The target was a DUF4351 domain-containing protein from Actinomycetes, possibly just one domain of it: MSVDLSFFRSETSQRLRAEGRAEGRAEDVLLILDTRGIEVPDAARERIASCTDLDELRTWLTRAVTATTADDLFTEPEA

The starting antibody Fv, numbered sequentially along each chain, was: VH: QVQLQQPGTDLVKPGASVKLSCKASGYRFTINFMHWVKQRPGQGLEWIGNILPLSGRVNQNEKFKNKATLTVDKSSSTAYMHLSSLTSEDSAVYYCAIRLVSGGYWGQGTTLTVSS VL: DIVMTQSQKFMSTSVGDRVSVTCKASQNVGSDLAWYQQKPGQSPKALIYSATNRYSGVPDRFTGSGSGTDFTLTISDVQSEDLTEYFCEQHYSLPYTFGGGTKLEIK

Predicted starting complex, target first:
């Protein structure tokens, strides 16, 4: 009976897909900021690009629509 | 290892065009601006412009807007600069460069010679 | 365009000395100032970012200082390999611009 090698690759495949979603979402945040002409300093760019928290990235994606500076992503906008 | 690979030399005739290449590796190409810089002997360094591969958006020094066109191929992680209507004033070393938090990285430069 | 001025095109120094290369911006560039070293026949090498911070692998004898309009690259205990050319560069506003360069020569 051969061992099903797909079992051992499933966790790795799930991690790669989660990393790809985070990378894609980070790119979407950066794309919105770039399209809107918002300057993104190197430190902010690295912070966004390295983030693996999909919920935080979704929050930043929403804020990117109205941000006037890159720092606006990292703080809740005032009502 | 961050690398920016450029051809070493290119020889072209006046009035022709050339497409200079910069193949990038060792970092996330799509999210970082690629810069192009001109250096003539005794003339110092001139910033030509940059391009964000993610969007294709170009910021360009007005001095070069009718001379240089910046593009990228994301699938090959390669940036291109097209130089048109070449004259002897275009003979220079052309660098590609990036600025990361880890460092500023430059290609080795392409020496472009425009002569008949 | 922001003009970056390195008023000394050539500076004479000796191995072991301390030398300061200056760079002045025509308008405030904050700390968006980099320093580069360029040896003959080579591409520029980044030394300093954000006016004062050394990149990894850059010897600690290189020190950047200043902000706004007046910037200095100081080389303590000059080595023979340091006798080459240095450029400042502002990336505060487009177009980005470089200083004209300062060549360090043996006295």
């Amino acid at each position: 009976m051969s061992v099903d090698l797909s079992f051992f690759r499933s966790e790795t495949s799930q991690r790669l897909r989660a990393e790809g979603r985070a990378e894609g979402r980070a790119e979407d945040v950066l794309l919105i900021l770039d399209t809107r002409g918002i300057e993104v300093p190197d430190a902010a760019r690295e912070r966004i690009a390295s983030c693996t928290d999909l919920d935080e990235l979704r929050t930043w994606l929403t804020r990117a629509v109205t941000a006037t500076t890159a720092d606006d992503l990292f703080t809740e906008p005032e009502a | 290892q961050v690398q920016l690979q450029q051809p070493g030399t290119d020889l072209v005739k006046p009035g022709a065009s050339v497409k200079l290449s910069c193949k990038a590796s060792g970092y996330r190409f799509t999210i970082n601006f690629m810069h192009w810089v001109k250096q003539r002997p005794g003339q110092g360094l001139e910033w030509i412009g940059n391009i964000l591969p993610l969007s294709g958006r170009v910021n360009q020094n007005e001095k070069f807007k009718n001379k240089a066109t910046l593009t990228v191929d994301k699938s090959s992680s390669t940036a291109y600069m097209h130089l048109s209507s070449l004259t002897s004033e275009d003979s220079a070393v052309y660098y590609c460069a990036i600025r990361l938090v880890s460092g500023g990285y430059w290609g080795q430069g392409t020496t472009l010679t425009v002569s008949s | 365009d922001i003009v970056m001025t390195q008023s000394q095109k050539f500076m004479s120094t000796s191995v072991g000395d301390r030398v300061s290369v200056t760079c002045k911006a025509s308008q405030n560039v904050g700390s968006d100032l980099a320093w580069y070293q360029q040896k003959p026949g080579q591409s520029p090498k980044a030394l300093i970012y954000s006016a004062t911070n050394r990149y990894s692998g850059v010897p600690d004898r290189f020190t950047g200082s200043g902000s706004g309009t007046d910037f200095t690259l100081t080389i303590s205990d000059v080595q023979s390999e340091d006798l080459t050319e240095y450029f400042c560069e502002q990336h505060y506003s487009l177009p980005y611009t470089f200083g004209g360069g300062t060549k360090l020569e043996i006295k």

All structures and changes in binding described here came from computer prediction, not from lab measurement.

## Heavy Leu54 to Val

Applied to the starting antibody, heavy Leu54 to Val was predicted to be detrimental to binding. In the parent, this CDR-H2 leucine lay against Glu27, Leu30 and Leu31 on a target helix. The candidate could not be placed on the target with confidence, so its own contacts were unknown. Valine is also hydrophobic but is a carbon shorter, and it may have fallen short of the target's leucines.

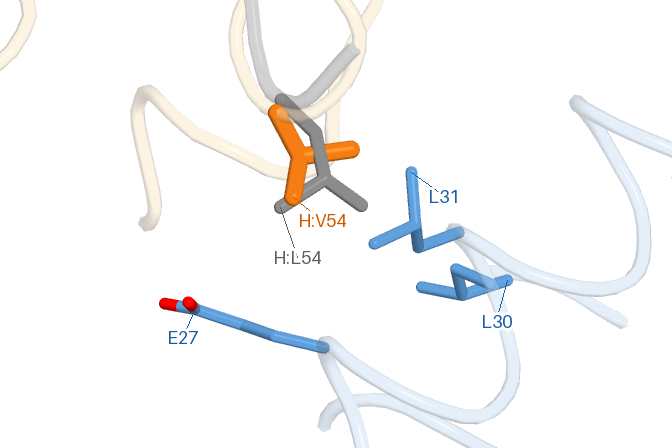
Heavy Leu54 to Val near target Glu27, Leu30 and Leu31, with the old side chain in gray, the new one in orange and target residues in blue. Dashes in these pictures mark polar contacts in a single prediction; the discussion ignores those that don't recur across predictions.

## Heavy Arg57 to Val

Checked in silico, heavy Arg57 to Val looked like a large downgrade. The CDR-H2 arginine had rested against target Asp34 and formed a salt bridge with it, whereas the candidate had no reliable bound structure. A short, uncharged valine cannot pair with a carboxylate, which probably accounted for the drop.

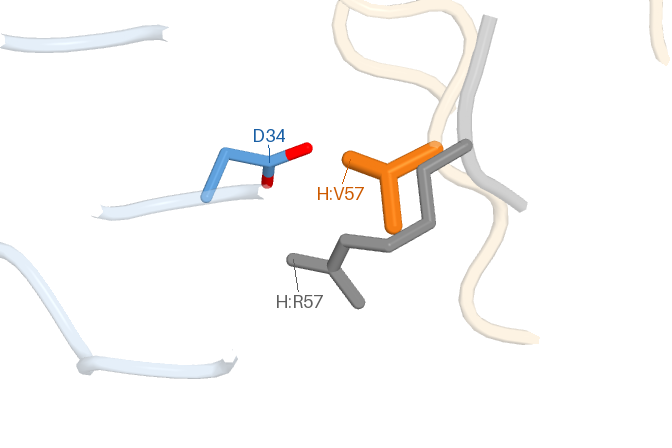
Heavy Arg57 to Val, overlaid on the parent's pose, with target Asp34.

## Heavy Phe33 to Ile

From what the model said, heavy Phe33 to Ile likely diminished binding sharply. This CDR-H1 phenylalanine had only grazed target Asp34 and Arg45, yet with isoleucine the placement of the antibody became uncertain. Such faint contacts did not explain so large a loss. The ring may have been supporting the shape of the surrounding loops.

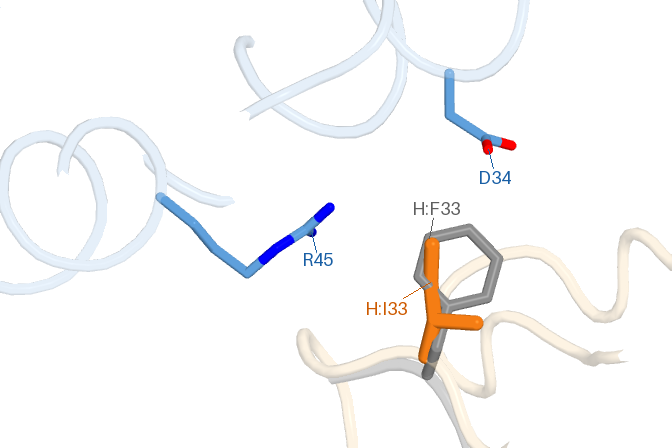
Heavy Phe33 to Ile beside target Asp34 and Arg45.

## Heavy Arg57 to Trp

Heavy Arg57 to Trp was predicted to be highly detrimental to binding, and no dependable pose emerged. Tryptophan offers plenty of surface and can donate a hydrogen bond, but it cannot reproduce the parent's salt bridge to target Asp34. Since small and large replacements had both fared badly, charge seemed more important here than bulk.

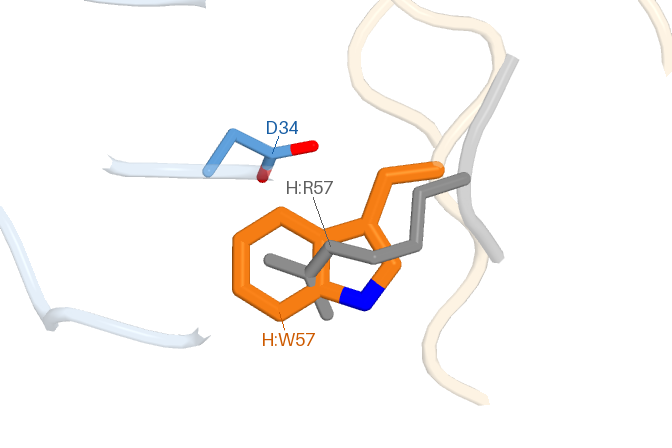
Heavy Arg57 to Trp, superposed on the parent's pose, with target Asp34.

## Heavy Thr30 to Trp

In silico, heavy Thr30 to Trp looked like a downgrade. The parent's threonine, in CDR-H1, had made a hydrogen bond to target Glu27, and the candidate gave no trustworthy complex to compare with it. Trading a compact hydroxyl side chain for a large indole may have broken that bond, crowded the helix, or both.

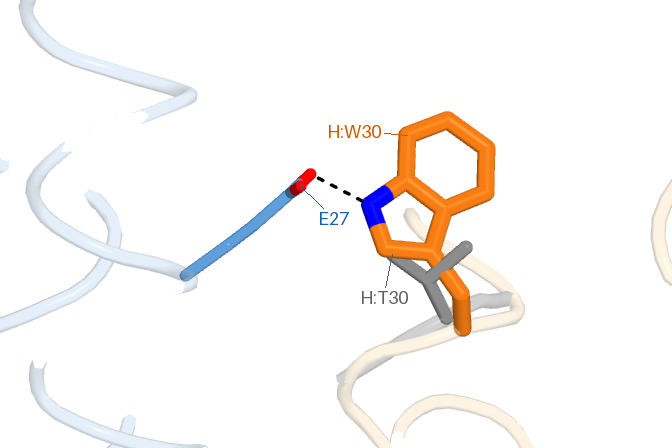
Heavy Thr30 to Trp next to target Glu27.

## Heavy Phe33 to Leu

According to the model, heavy Phe33 to Leu likely weakened binding a great deal. The parent's light touch on target Asp34 and Arg45 again gave way to an uncertain pose. Leucine, like isoleucine, preserved hydrophobic character, so the position appeared to need something more specific, perhaps the size or flatness of the ring.

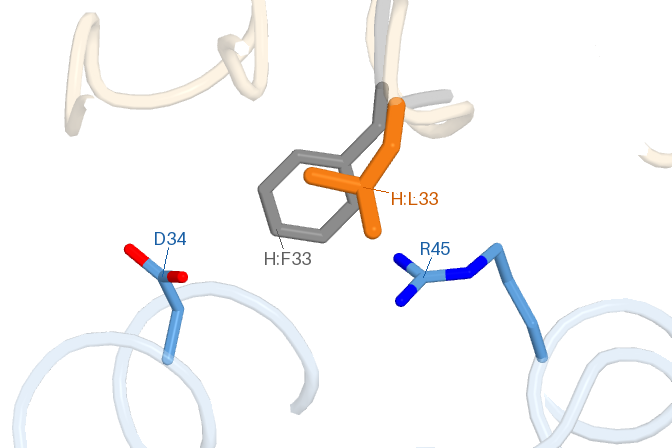
Heavy Phe33 to Leu beside target Asp34 and Arg45.

## Heavy Arg57 to Met

Applied to the parent, heavy Arg57 to Met was predicted to harm binding severely, and the model settled on no convincing complex. Methionine resembles arginine's long, flexible stalk without its charged tip. The result strengthened the inference that the salt bridge to target Asp34 mattered more than simply lying against that residue.

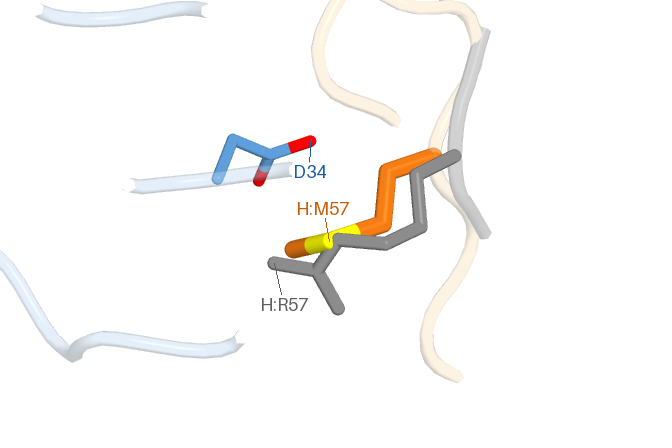
Heavy Arg57 to Met, laid over the parent's pose, with target Asp34.

## Heavy Asn32 to Phe

Checked computationally, heavy Asn32 to Phe looked like a wash. The CDR-H1 asparagine had just brushed target Arg45, while the phenylalanine packed against both Arg45 and Glu46. Heavy Val101 also gained contact with target Ala43 and a backbone hydrogen bond to Glu46. The ring evidently fitted, but the added contacts brought no clear predicted gain, and the parent was kept.

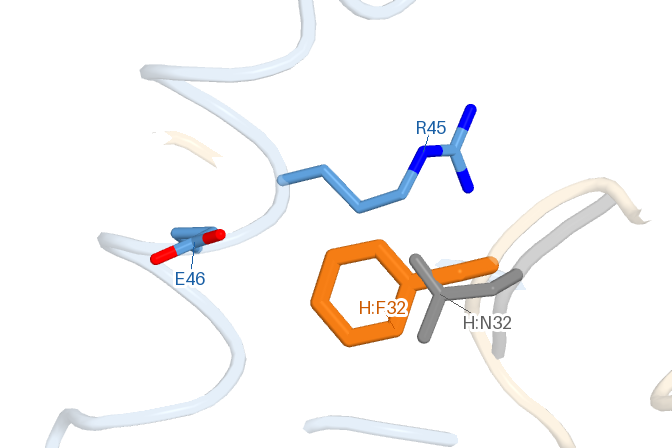
Heavy Asn32 to Phe with target Arg45 and Glu46.

## Heavy Asn32 to Leu

The model suggested that heavy Asn32 to Leu likely diminished binding. Where asparagine had skimmed target Arg45, leucine left the pose unresolved. It has neither asparagine's polar groups nor phenylalanine's flat face, so it may have been a poor neighbour for this charged patch.

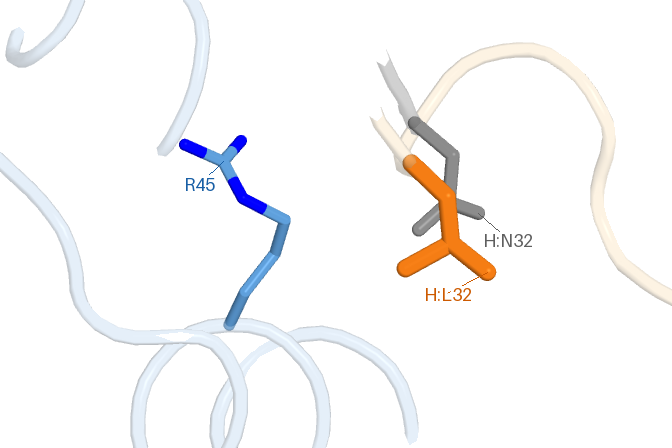
Heavy Asn32 to Leu near target Arg45.

## Heavy Val101 to Ala

Heavy Val101 to Ala was predicted to be neutral for binding. The CDR-H3 valine had leaned on target Asp42, and the smaller alanine made no consistent contact with the target. A nonpolar side chain against an aspartate was probably contributing little. With no clear advantage to the swap, valine stayed.

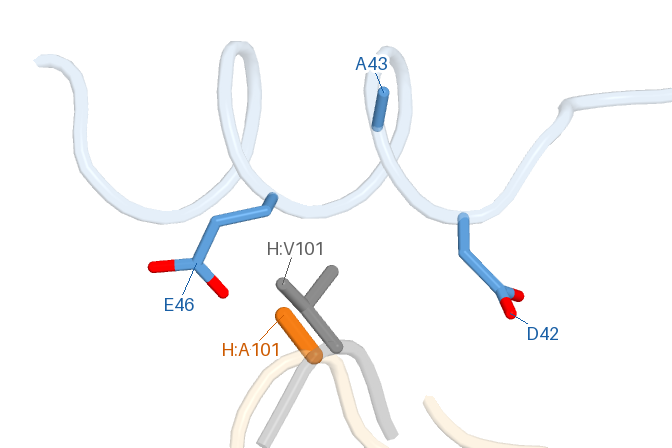
Heavy Val101 to Ala with target Asp42, Ala43 and Glu46.

## Heavy Arg28 to Thr

Tested in silico, heavy Arg28 to Thr looked like a major downgrade. This CDR-H1 arginine had packed against target Glu23, formed a salt bridge with Glu27 and hydrogen-bonded to the backbone of Ala49. The candidate yielded no credible pose. Threonine presumably lacked both the reach to span those residues and the charge to complement the glutamates.

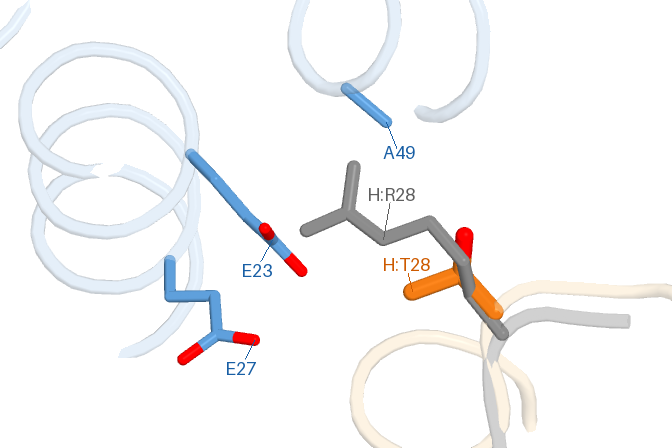
Heavy Arg28 to Thr with target Glu23, Glu27 and Ala49.

## Heavy Ile31 to Val

From what the model said, heavy Ile31 to Val likely enhanced binding. The CDR-H1 isoleucine had packed against target Glu27 and Leu30, with its backbone hydrogen-bonded to Arg45. Valine retained the Leu30 contact and the backbone bond but no longer pressed on Glu27. Removing a methyl group may have eased crowding beside that glutamate, though this was only an inference. The candidate became the new parent.

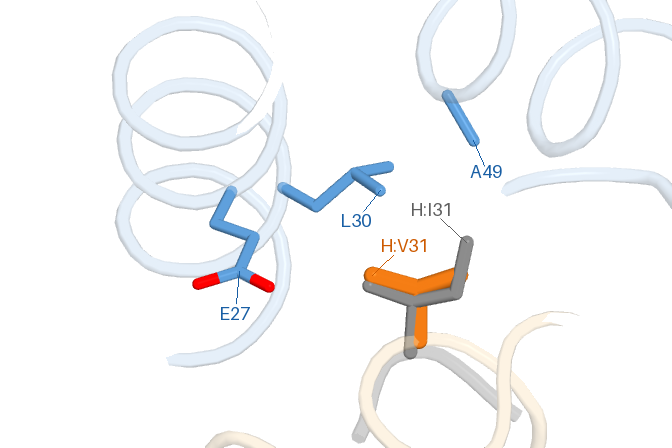
Heavy Ile31 to Val with target Glu27, Leu30 and Ala49.

## Heavy Leu54 to Trp

Applied to the Val31 parent, heavy Leu54 to Trp was predicted to be strongly detrimental. Leucine's fit against target Glu27, Leu30 and Leu31 was replaced by a pose too uncertain to interpret. Taken with the earlier valine result, this suggested a site with a narrow size preference, which valine underfilled and tryptophan overfilled.

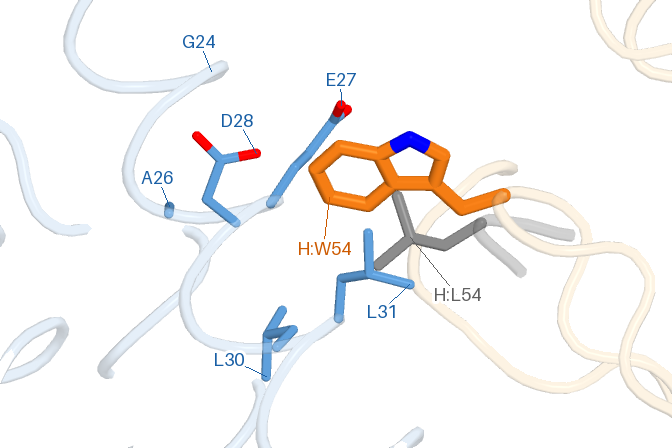
Heavy Leu54 to Trp, overlaid on the parent's pose, with target residues including Glu27, Leu30 and Leu31.

## Heavy Phe33 to Ser

In silico, heavy Phe33 to Ser looked like a steep downgrade. In this parent the ring packed against target Arg45, and the serine candidate had no well-defined binding mode. Aliphatic and small polar replacements had now all done badly. The aromatic ring itself seemed to matter, whether as a surface for the arginine or as support for the antibody's loops.

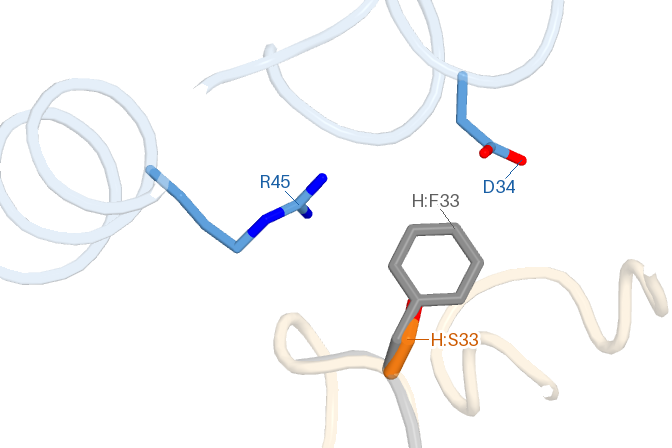
Heavy Phe33 to Ser, superposed on the parent's pose, with target Asp34 and Arg45.

## Heavy Leu100 to Arg

By the model's account, heavy Leu100 to Arg likely strengthened binding. The CDR-H3 leucine had made no lasting contact with the target, whereas arginine lay against target Glu46 and formed a salt bridge with it. Heavy Val31 also picked up target Ala49, and the backbone of heavy Val101 hydrogen-bonded to Glu46. A long, positive side chain had apparently put an idle position to work on an acidic neighbour. Arg100 was carried forward with Val31.

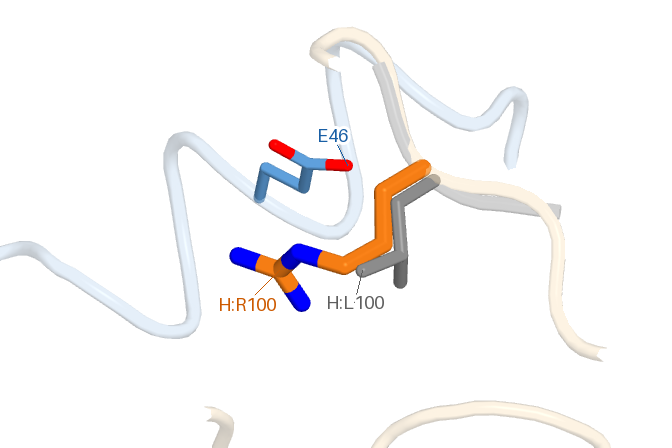
Heavy Leu100 to Arg with target Glu46.

## Heavy Asn32 to Tyr

Applied to the parent bearing Val31 and Arg100, heavy Asn32 to Tyr was predicted to be beneficial for binding. In place of asparagine's glancing contact, tyrosine packed against target Arg45 and hydrogen-bonded to Glu46. Heavy Val31 lost its contact with Ala49, heavy Val101 lost its backbone bond to Glu46, and heavy Arg100 stopped packing on Glu46 while keeping the salt bridge.

Tyrosine's hydroxyl may explain why it helped where phenylalanine had been neutral and leucine harmful, although those swaps were made in an earlier parent. This candidate became the parent.

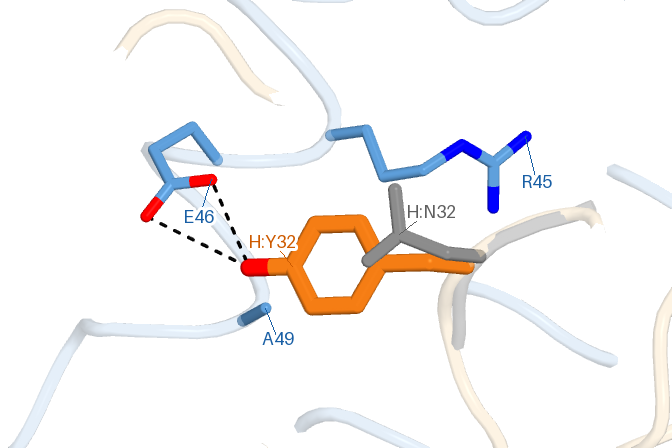
Heavy Asn32 to Tyr with target Arg45, Glu46 and Ala49.

## Heavy Leu52 to Val

Checked in silico, heavy Leu52 to Val looked like a large downgrade. The CDR-H2 leucine had packed against target Asp34, but valine contacted Arg45 instead. Elsewhere, heavy His35 gained a hydrogen bond to target Asp42, heavy Ser55 packed on Asp34, and heavy Arg57 reached Gly37. Meanwhile, heavy Thr30 lost its bond to Glu27, heavy Tyr32 came off Arg45, and heavy Val101 came off Asp42. The shorter side chain seemed to have let the interface shift into a less favorable arrangement, and the parent was retained.

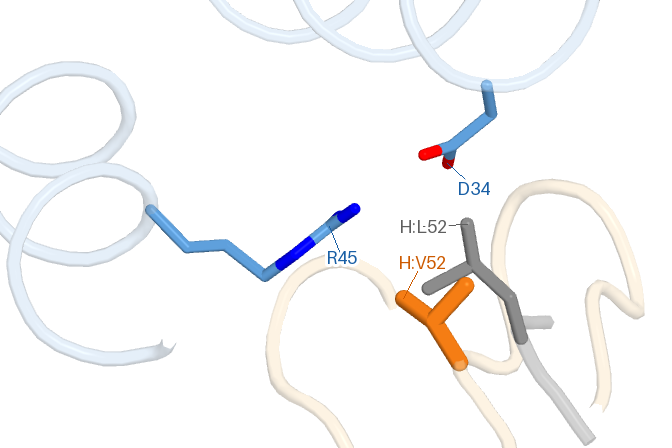
Heavy Leu52 to Val with target Asp34 and Arg45.

## The resulting antibody

The best design combined heavy Ile31 to Val, Leu100 to Arg and Asn32 to Tyr. It was predicted to bind far better than the starting antibody, with a confidently modelled interface.

Its sequences were: VH: QVQLQQPGTDLVKPGASVKLSCKASGYRFTVYFMHWVKQRPGQGLEWIGNILPLSGRVNQNEKFKNKATLTVDKSSSTAYMHLSSLTSEDSAVYYCAIRRVSGGYWGQGTTLTVSS VL: DIVMTQSQKFMSTSVGDRVSVTCKASQNVGSDLAWYQQKPGQSPKALIYSATNRYSGVPDRFTGSGSGTDFTLTISDVQSEDLTEYFCEQHYSLPYTFGGGTKLEIK

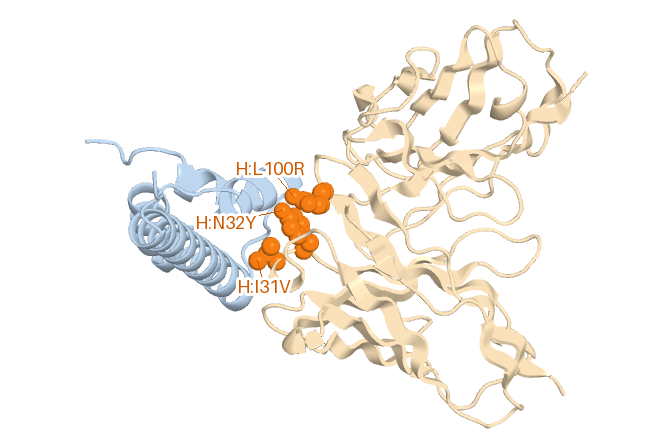
The whole final complex, with the target in pale blue, the antibody in pale orange and the side chains that differ from the start as orange spheres.

## What this target wanted

The predictions favored heavy-chain loops that met a helical, largely acidic surface with positive charges. Heavy Arg57 paired with target Asp34, and heavy Arg100 with Glu46. Heavy Arg28 reached the backbone of Ala49 and, in the final model, made its salt bridge with Glu23 instead of Glu27. Heavy Arg99 also paired with Asp42, although that position was never varied. Hydroxyl-bearing residues added hydrogen bonds, from heavy Thr30 to target Glu27, heavy Ser55 to Asp34 and heavy Tyr32 to Glu46.

The nonpolar positions appeared to need close size matching. The model preferred valine at heavy 31 against target Leu30, leucine at heavy 54 against Leu30 and Leu31, and leucine at heavy 52 beside Asp34. Against target Arg45 it favored aromatic rings, with tyrosine at heavy 32 and phenylalanine at heavy 33. Heavy 101 accepted valine or alanine about equally. The light chain was never altered and showed no contacts in the final interface.

The predictions argued against removing the charge at heavy 28 or 57, giving up the ring at 33, shortening the leucines at 52 or 54, placing leucine at 32, or introducing tryptophan at 30 or 54. They rewarded a slight trim at heavy 31 and the addition of charged or hydrogen-bonding partners for target Glu46.